Scientist: How does an antibody grip loops where acidic and basic side chains sit among tyrosines and small alanines? That is the problem posed by this site on the peptidase C-terminal archaeal/bacterial domain-containing protein from Myxococcota.

The target sequence is MAVTYTRSSGGGSSGGGRATSATFSGSLAAGTAASHGPLAVVPGTRFELGMTGSGDPDLYLRFGAAPTAALYDCRPYKDGAAETCSLTVPAGQTQAFIAVNGYTTSTYQLNASYTTP

The starting antibody Fv is VH: EVQLQESGPSLVKPSQTLSLTCSVTGDSVTLDEWSWIRKFPGNKLEYMGYIFPDGSTLYHPSLKSRISITRDTSKNQYYLQLNSVTTEDTATYYCARDKNSYWGQGTSVTVSS VL: DIVLTQSPATLSVTPGDSVSLSCRASQSVDDQLHWYQQKSHESPRLLIKYTSTLNSGIPSRFSGSGSGTDFTLSINSVETEDFGMYFCQQSRQALYTFGGGTKLEIK

Predicted complex (target, then binder):
Amino acid sequence: MAVTYTRSSGGGSSGGGRATSATFSGSLAAGTAASHGPLAVVPGTRFELGMTGSGDPDLYLRFGAAPTAALYDCRPYKDGAAETCSLTVPAGQTQAFIAVNGYTTSTYQLNASYTTP
Amino acid sequence: EVQLQESGPSLVKPSQTLSLTCSVTGDSVTLDEWSWIRKFPGNKLEYMGYIFPDGSTLYHPSLKSRISITRDTSKNQYYLQLNSVTTEDTATYYCARDKNSYWGQGTSVTVSS
Amino acid sequence: DIVLTQSPATLSVTPGDSVSLSCRASQSVDDQLHWYQQKSHESPRLLIKYTSTLNSGIPSRFSGSGSGTDFTLSINSVETEDFGMYFCQQSRQALYTFGGGTKLEIK
Repeated sequence: MAVTYTRSSGGGSSGGGRATSATFSGSLAAGTAASHGPLAVVPGTRFELGMTGSGDPDLYLRFGAAPTAALYDCRPYKDGAAETCSLTVPAGQTQAFIAVNGYTTSTYQLNASYTTP
Repeated sequence: EVQLQESGPSLVKPSQTLSLTCSVTGDSVTLDEWSWIRKFPGNKLEYMGYIFPDGSTLYHPSLKSRISITRDTSKNQYYLQLNSVTTEDTATYYCARDKNSYWGQGTSVTVSS
Repeated sequence: DIVLTQSPATLSVTPGDSVSLSCRASQSVDDQLHWYQQKSHESPRLLIKYTSTLNSGIPSRFSGSGSGTDFTLSINSVETEDFGMYFCQQSRQALYTFGGGTKLEIK
């Protein structure tokens, strides 16, 4: 059952996963939100998420469940559209959930770099 | 350019309801998150709760049974209602926009017989 | 709740001294630690956001450093207008919390 992350996975261990990326984009009217993912992730590996765009979109990241206003693993909450999250996937978590709220009319692009099983 | 101003009574009797208004200019109360914060005698600051763009709220657990934060989008105001006050609710009350931390001037409220 | 512990509670200094104020968090807040000044009869004023970013209009004698659980506000050459209360505040986790404050007073 092995690791099956590379095309060379003859012997079957599955632990390490594969480096990958994902992109998302959207346009938001003021006061609206969008969700992205969940992305399949590997506990203990790094997760990098960047946002760019226009207006004032607000980025939320949570492992294991959709983020809420009170529950998130990363919410930079800075002015403007440029926001980043950089953190380690918690033990026992296999999914990353991303949300973007538009406090003003906004556009955004998300770039995630992470390890997937 | 965002400006917030608290208004309401400065003296409230125990067991009554404290009602405060925050008037906002330069931004909309339907955008961003808006909070009530209080400072007790002795300089302890406490977030009481927030109202979010979708109208939902989050309250301090110790206040949850007696606090309400609401808004009136047509007046661009949001409100604090704190029921069943005691002398321990004596504090200076601030309204604030959490993003970039804009604060009102504060209003002093004394709870006393 | 994330508890923020500030020390010292009171710091008595002469104008011109350089000082450091400490804030320790009960768990990591990443870089989401902010510093406020509050003078008598005024609302809190944001000095430093996200550990080390100077807020607009704040004099460069203020600086912030640290990460995770240990944070420092430094004032290089205290001026008479700097006396008052200083609070740290975390925004890593709602509800946001403040430290108990450090009073900076004239010696």

Colleague: It has to match charges while covering the nonpolar surface between them. All the structures and binding effects we discuss are computed, not measured. Numbering runs sequentially along each chain, and residues not marked heavy or light are the target's.

Scientist: The first trial is heavy Asp98Leu/Lys99Tyr, in CDR-H3. What happens?

Colleague: Predicted affinity is far lower, and no reliable pose emerges. In the starting design, heavy Lys99 forms a salt bridge with Asp56, lies against Tyr77, Lys78 and Asp79, and hydrogen-bonds to the Lys78 backbone. Heavy Asp98 only grazes Tyr77. Losing a positive charge beside acidic residues is a plausible cause, though the mutations aren't separated. The start remains the incumbent, our best design so far.

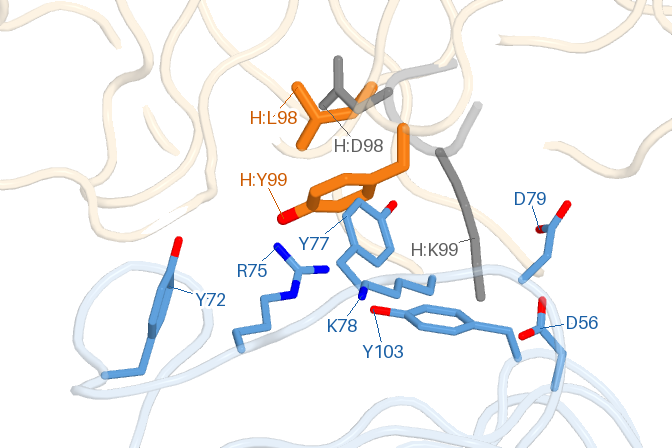
Heavy Asp98Leu/Lys99Tyr laid onto the earlier pose near Asp56, Tyr77 and Asp79, with old side chains gray, new ones orange and target residues blue. In every panel, a dashed line is a polar contact in that particular model; the text goes by what most predictions agree on, which may be fewer bonds.

Scientist: What about heavy Leu31Phe/light Tyr96Thr?

Colleague: This pair also has much lower predicted affinity and no dependable pose. In the incumbent, heavy Leu31 in CDR-H1 rests on Ala30, and light Tyr96 in CDR-L3 hydrogen-bonds to Arg75. Threonine may be too short to reach, or phenylalanine too bulky to fit.

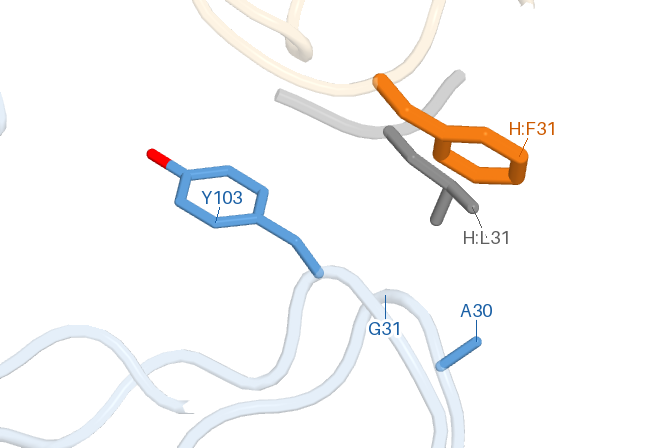
Heavy Leu31Phe with Ala30, Gly31 and Tyr103.

Scientist: And heavy Pro53Val/Asn100Lys?

Colleague: Predicted affinity is higher, making this the incumbent. In CDR-H2, heavy Val53 gives up proline's contact with Tyr103 and just brushes Gly31. In CDR-H3, heavy Lys100 lies against Asp79, where asparagine made a hydrogen bond, so the charges may suit each other. Elsewhere, heavy Asp32 gains a hydrogen bond to Tyr77, heavy Phe52 reaches Ala70, and light Asp31 forms a salt bridge with Lys78. Neither mutation can take sole credit.

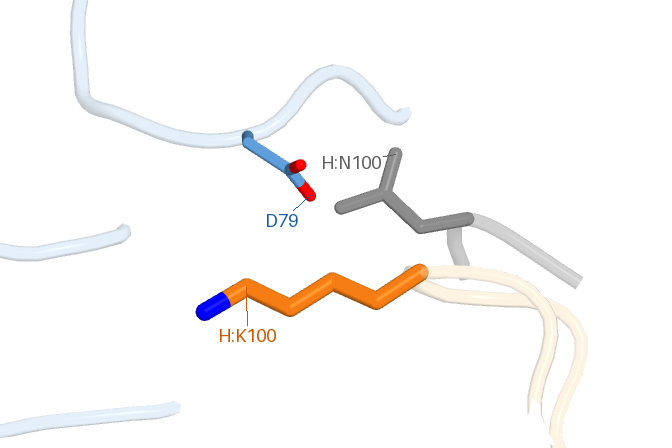
Heavy Asn100Lys with Asp79.

Scientist: How does heavy Glu33Arg/light Tyr50Ser compare with that?

Colleague: Its predicted affinity is far lower. Heavy Glu33 in CDR-H1 pairs with Arg75; arginine there hydrogen-bonds to the Ala69 backbone but sets positive against positive. Light Tyr50 in CDR-L2 hydrogen-bonds to the Pro76 and Tyr77 backbone and leans on Lys78, whereas serine hardly reaches the loop. The light Asp31 salt bridge also goes. Heavy Asp98 picks up Arg75, apparently without making up the loss.

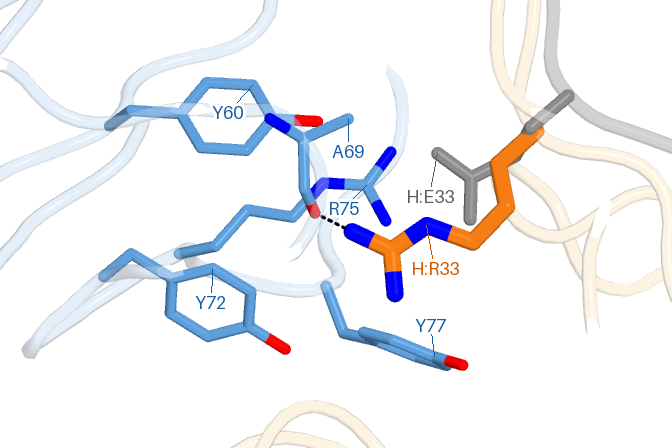
Heavy Glu33Arg with Ala69, Arg75 and Tyr77.

Scientist: Next is heavy Asp32Asn/light Gln93Arg.

Colleague: That gives higher predicted affinity and becomes the incumbent. Heavy Asn32 in CDR-H1 stays against Tyr103 but loses the hydrogen bond to Tyr77. In CDR-L3, light Arg93 hydrogen-bonds to the backbone of Tyr72, a residue glutamine scarcely touched. Heavy Glu33 also gains a bond to Tyr60. The longer reach may help, as may removing a negative charge that started out near Asp56.

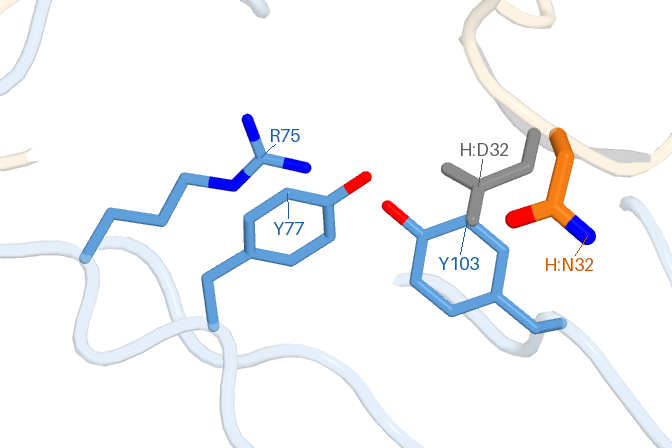
Heavy Asp32Asn with Arg75, Tyr77 and Tyr103.

Scientist: What does heavy Glu33Gln/light Arg93Glu do?

Colleague: Predicted affinity is much lower. Heavy Gln33 avoids glutamate's like-charge encounter with Asp58, but loses the Tyr60 bond and reduces the Arg75 salt bridge to a hydrogen bond. Light Glu93 cannot donate arginine's bond to the Tyr72 backbone. Both replacements of heavy Glu33 remove its negative charge, which suggests Arg75 favors an acid there, though neither was tried alone.

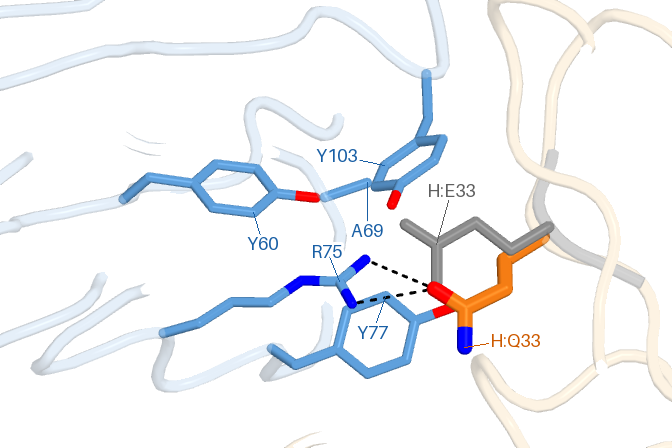
Heavy Glu33Gln with Tyr60, Arg75 and Tyr77.

Scientist: And heavy Leu31Gln/light Ala94Leu?

Colleague: The predicted affinity is higher, so both mutations join the incumbent. In CDR-L3, light Leu94 settles against Ala70 and Tyr72, which alanine only skimmed. Heavy Gln31 leaves Ala30 and just grazes Tyr103. Heavy Glu33 loses both its Tyr60 bond and its closeness to Asp58, and heavy Lys99 loses its Lys78 backbone bond. Better nonpolar coverage is a reasonable explanation, but it isn't isolated.

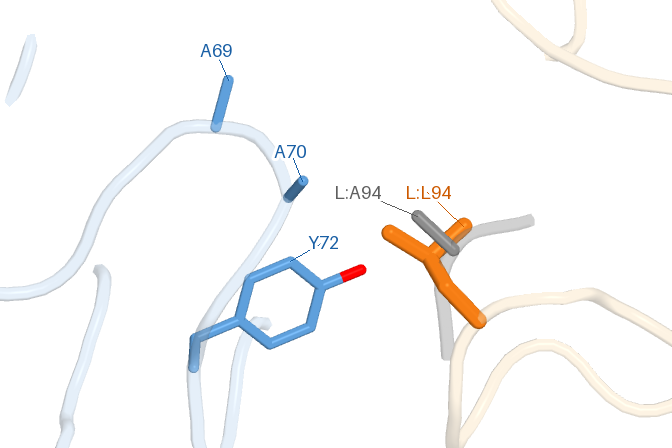
Light Ala94Leu with Ala69, Ala70 and Tyr72.

Scientist: How does heavy Phe52Ile/light Asp31Asn fare?

Colleague: Far lower in predicted affinity, with no trustworthy pose. The incumbent's heavy Phe52 in CDR-H2 covers Ala69 and Ala70, while light Asp31 in CDR-L1 pairs with Lys78. Isoleucine lacks the flat ring and asparagine lacks the charge; either loss could matter.

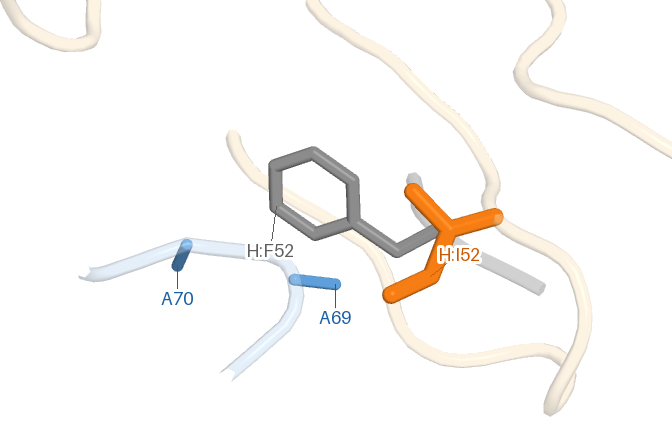
Heavy Phe52Ile with Ala69 and Ala70.

Scientist: What about heavy Val53Pro/light Leu94Pro?

Colleague: Predicted affinity ends up much lower. Heavy Val53 has no lasting contact, and proline regains Tyr103. Light Pro94 still meets Ala70 and Tyr72. However, heavy Phe52 slips off Ala70, and heavy Lys99 loses a salt bridge the incumbent makes with Asp79. The prolines may constrain their loops in ways that displace other residues.

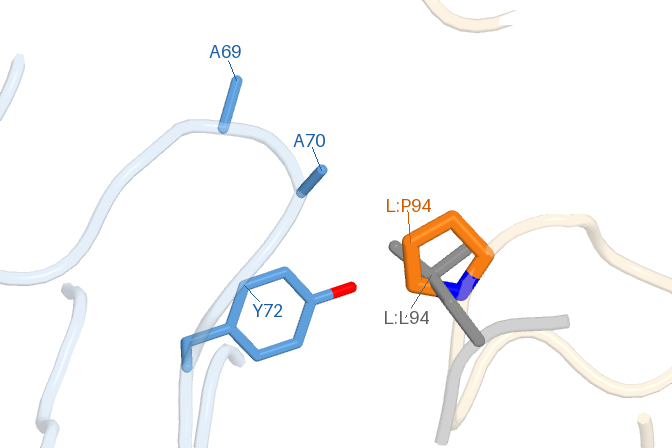
Light Leu94Pro with Ala69, Ala70 and Tyr72.

Scientist: And heavy Gln31Ala/light Asp30Ser?

Colleague: Again predicted affinity is far lower, and the mutated residues' contacts don't explain it. Heavy position 31 grazes Tyr103 either way, and light position 30 in CDR-L1 has no consistent partner. Light Tyr50 and light Arg93 gain polar contacts, while heavy Phe52 loses Ala70 and heavy Lys99 loses its Asp79 bridge. The effect may be indirect.

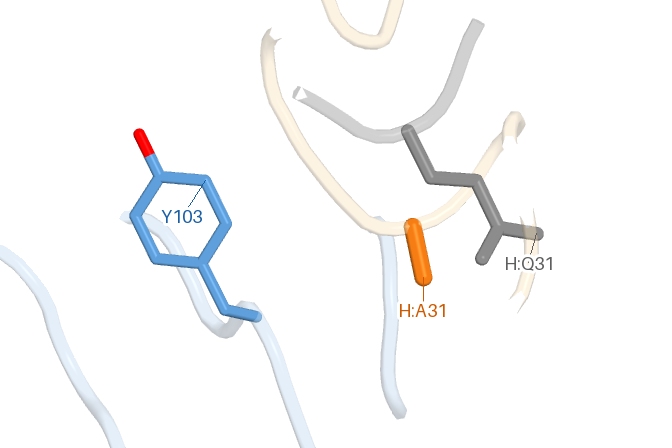
Heavy Gln31Ala with Tyr103.

Scientist: What if the pair is heavy Lys100Gly/light Asp30Ser?

Colleague: A much lower predicted affinity results, without a convincing pose. Glycine removes the heavy Lys100 side chain that lies against Asp79 and may loosen CDR-H3. But light Asp30Ser appears in both this trial and the previous one, so it could contribute despite replacing a residue with no steady contact.

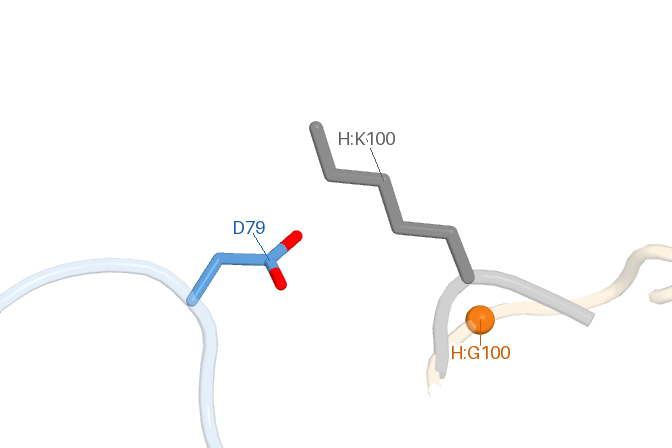
Heavy Lys100Gly laid onto the earlier pose beside Asp79.

Scientist: How about heavy Phe52Met/light Leu94Tyr?

Colleague: Predicted affinity is far lower, and the pose is unresolved. In the incumbent, heavy Phe52 and light Leu94 both touch Ala70, from the Ala69 and Tyr72 sides respectively. A flexible methionine and a larger tyrosine may fit that shared patch poorly.

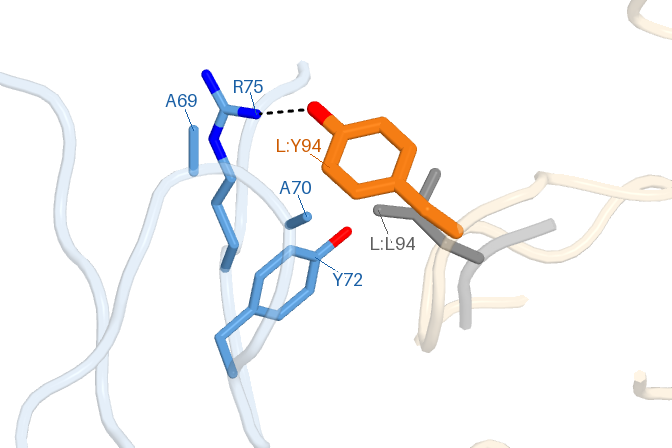
Light Leu94Tyr with Ala69, Ala70, Tyr72 and Arg75.

Scientist: And light Tyr50Trp/Leu94Phe?

Colleague: That leaves predicted affinity much lower. Light Trp50 rests on Pro76 but loses tyrosine's backbone hydrogen bonds and its Lys78 contact. Light Phe94 keeps Ala70 and Tyr72, while heavy Lys99 loses its Asp79 bridge. Since serine also misses those backbone bonds, light position 50 probably needs a hydroxyl held at tyrosine's length.

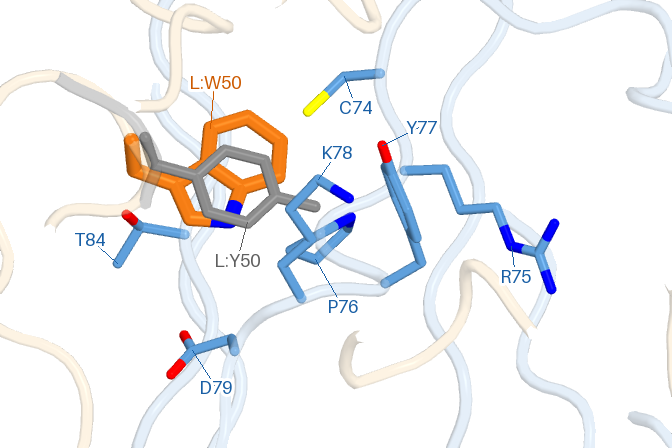
Light Tyr50Trp near Pro76, Tyr77 and Lys78, with the old binder laid onto the new pose.

Scientist: What comes of heavy Phe52Leu/light Arg92Ser?

Colleague: Far lower predicted affinity, and no clear placement on the target. Leucine keeps heavy position 52 nonpolar but offers less surface for Ala69 and Ala70. In the incumbent, light Arg92 in CDR-L3 hydrogen-bonds to the Asp73 backbone, which serine is probably too short to reach.

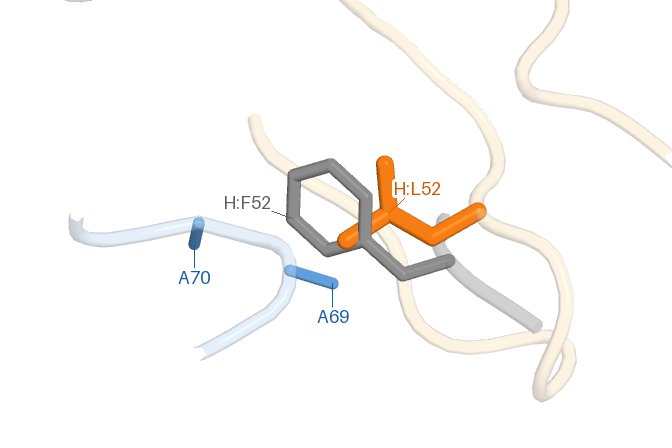
Heavy Phe52Leu with Ala69 and Ala70.

Scientist: And light Asp31Trp/Tyr96Leu?

Colleague: Predicted affinity is much lower, and the antibody shifts position. Light Trp31 trades the Lys78 salt bridge for contact with Cys74, Cys85, Ser86 and Leu87. Light Leu96, like the incumbent's tyrosine, only brushes Tyr72 and Tyr77. Heavy Lys100 gains a bridge to Asp56, but heavy Lys99 loses its Asp79 bridge and light Gln32 its bond to the Arg75 backbone. The new nonpolar contact seems a poor exchange.

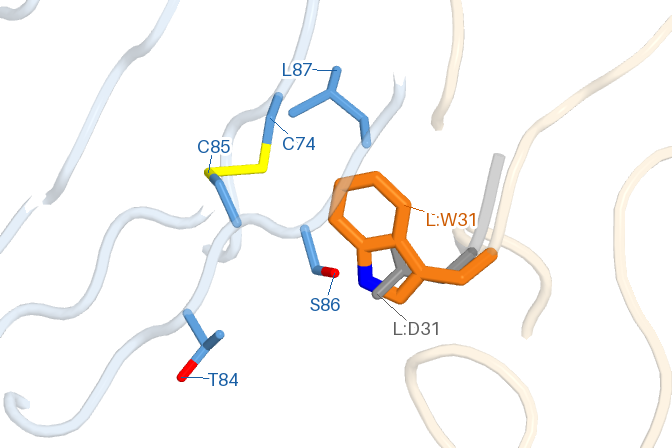
Light Asp31Trp near Cys74, Cys85, Ser86 and Leu87, with the old binder laid onto the new pose.

Scientist: What about heavy Phe52Asn/light Tyr96Ile?

Colleague: Here too predicted affinity is far lower, with no credible pose. Asparagine puts a small polar group where heavy Phe52 covers the alanines. Light Tyr96 has little direct contact in the incumbent, yet every variant replacing it fares badly, so its ring may support the antibody's own structure. That is uncertain, since another mutation always accompanies the change.

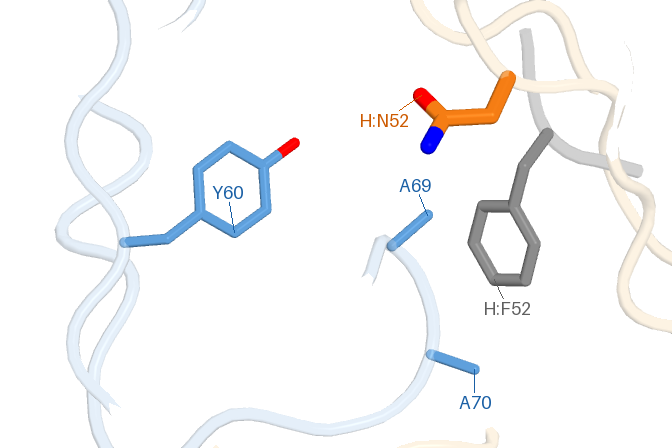
Heavy Phe52Asn with Tyr60, Ala69 and Ala70.

Scientist: Which design is best overall?

Colleague: The one carrying heavy Leu31Gln/Asp32Asn/Pro53Val/Asn100Lys and light Gln93Arg/Ala94Leu. Its predicted affinity is far higher than the start's, and its interface is modelled with confidence.

Its sequence is VH: EVQLQESGPSLVKPSQTLSLTCSVTGDSVTQNEWSWIRKFPGNKLEYMGYIFVDGSTLYHPSLKSRISITRDTSKNQYYLQLNSVTTEDTATYYCARDKKSYWGQGTSVTVSS VL: DIVLTQSPATLSVTPGDSVSLSCRASQSVDDQLHWYQQKSHESPRLLIKYTSTLNSGIPSRFSGSGSGTDFTLSINSVETEDFGMYFCQQSRRLLYTFGGGTKLEIK

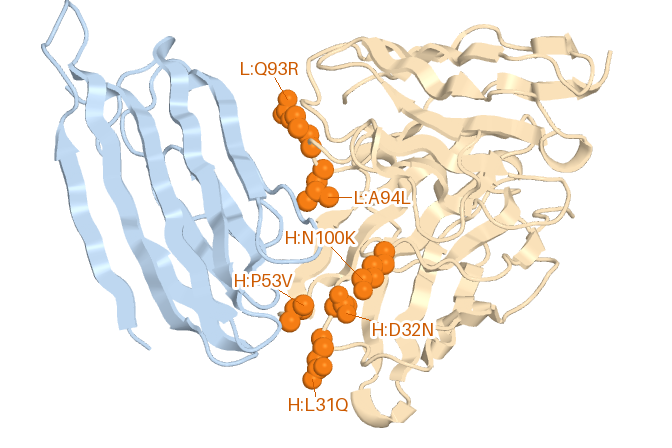
The whole final complex, with the target pale blue, the binder pale orange and side chains that differ from the start as orange spheres.

Scientist: So what does this target want from a binder?

Colleague: The predictions favor matched charges: acids at heavy 33 for Arg75 and light 31 for Lys78, lysine at heavy 99 bridging Asp56 and Asp79, and lysine at heavy 100 beside Asp79. They favor hydrogen bonds to the loop backbone from light Gln32, light Tyr50 and light Arg92. Over Ala69, Ala70 and Tyr72, they favor nonpolar cover from heavy Phe52, heavy Leu58 and light Leu94.

They disfavor neutralizing or reversing those charges, losing the ring at heavy 52, replacing light Tyr50, and putting proline or an aromatic at light 94. Even lightly engaged residues such as light Asp30 and light Tyr96 deserve caution. Because the mutations come in pairs, each single-position preference remains an inference.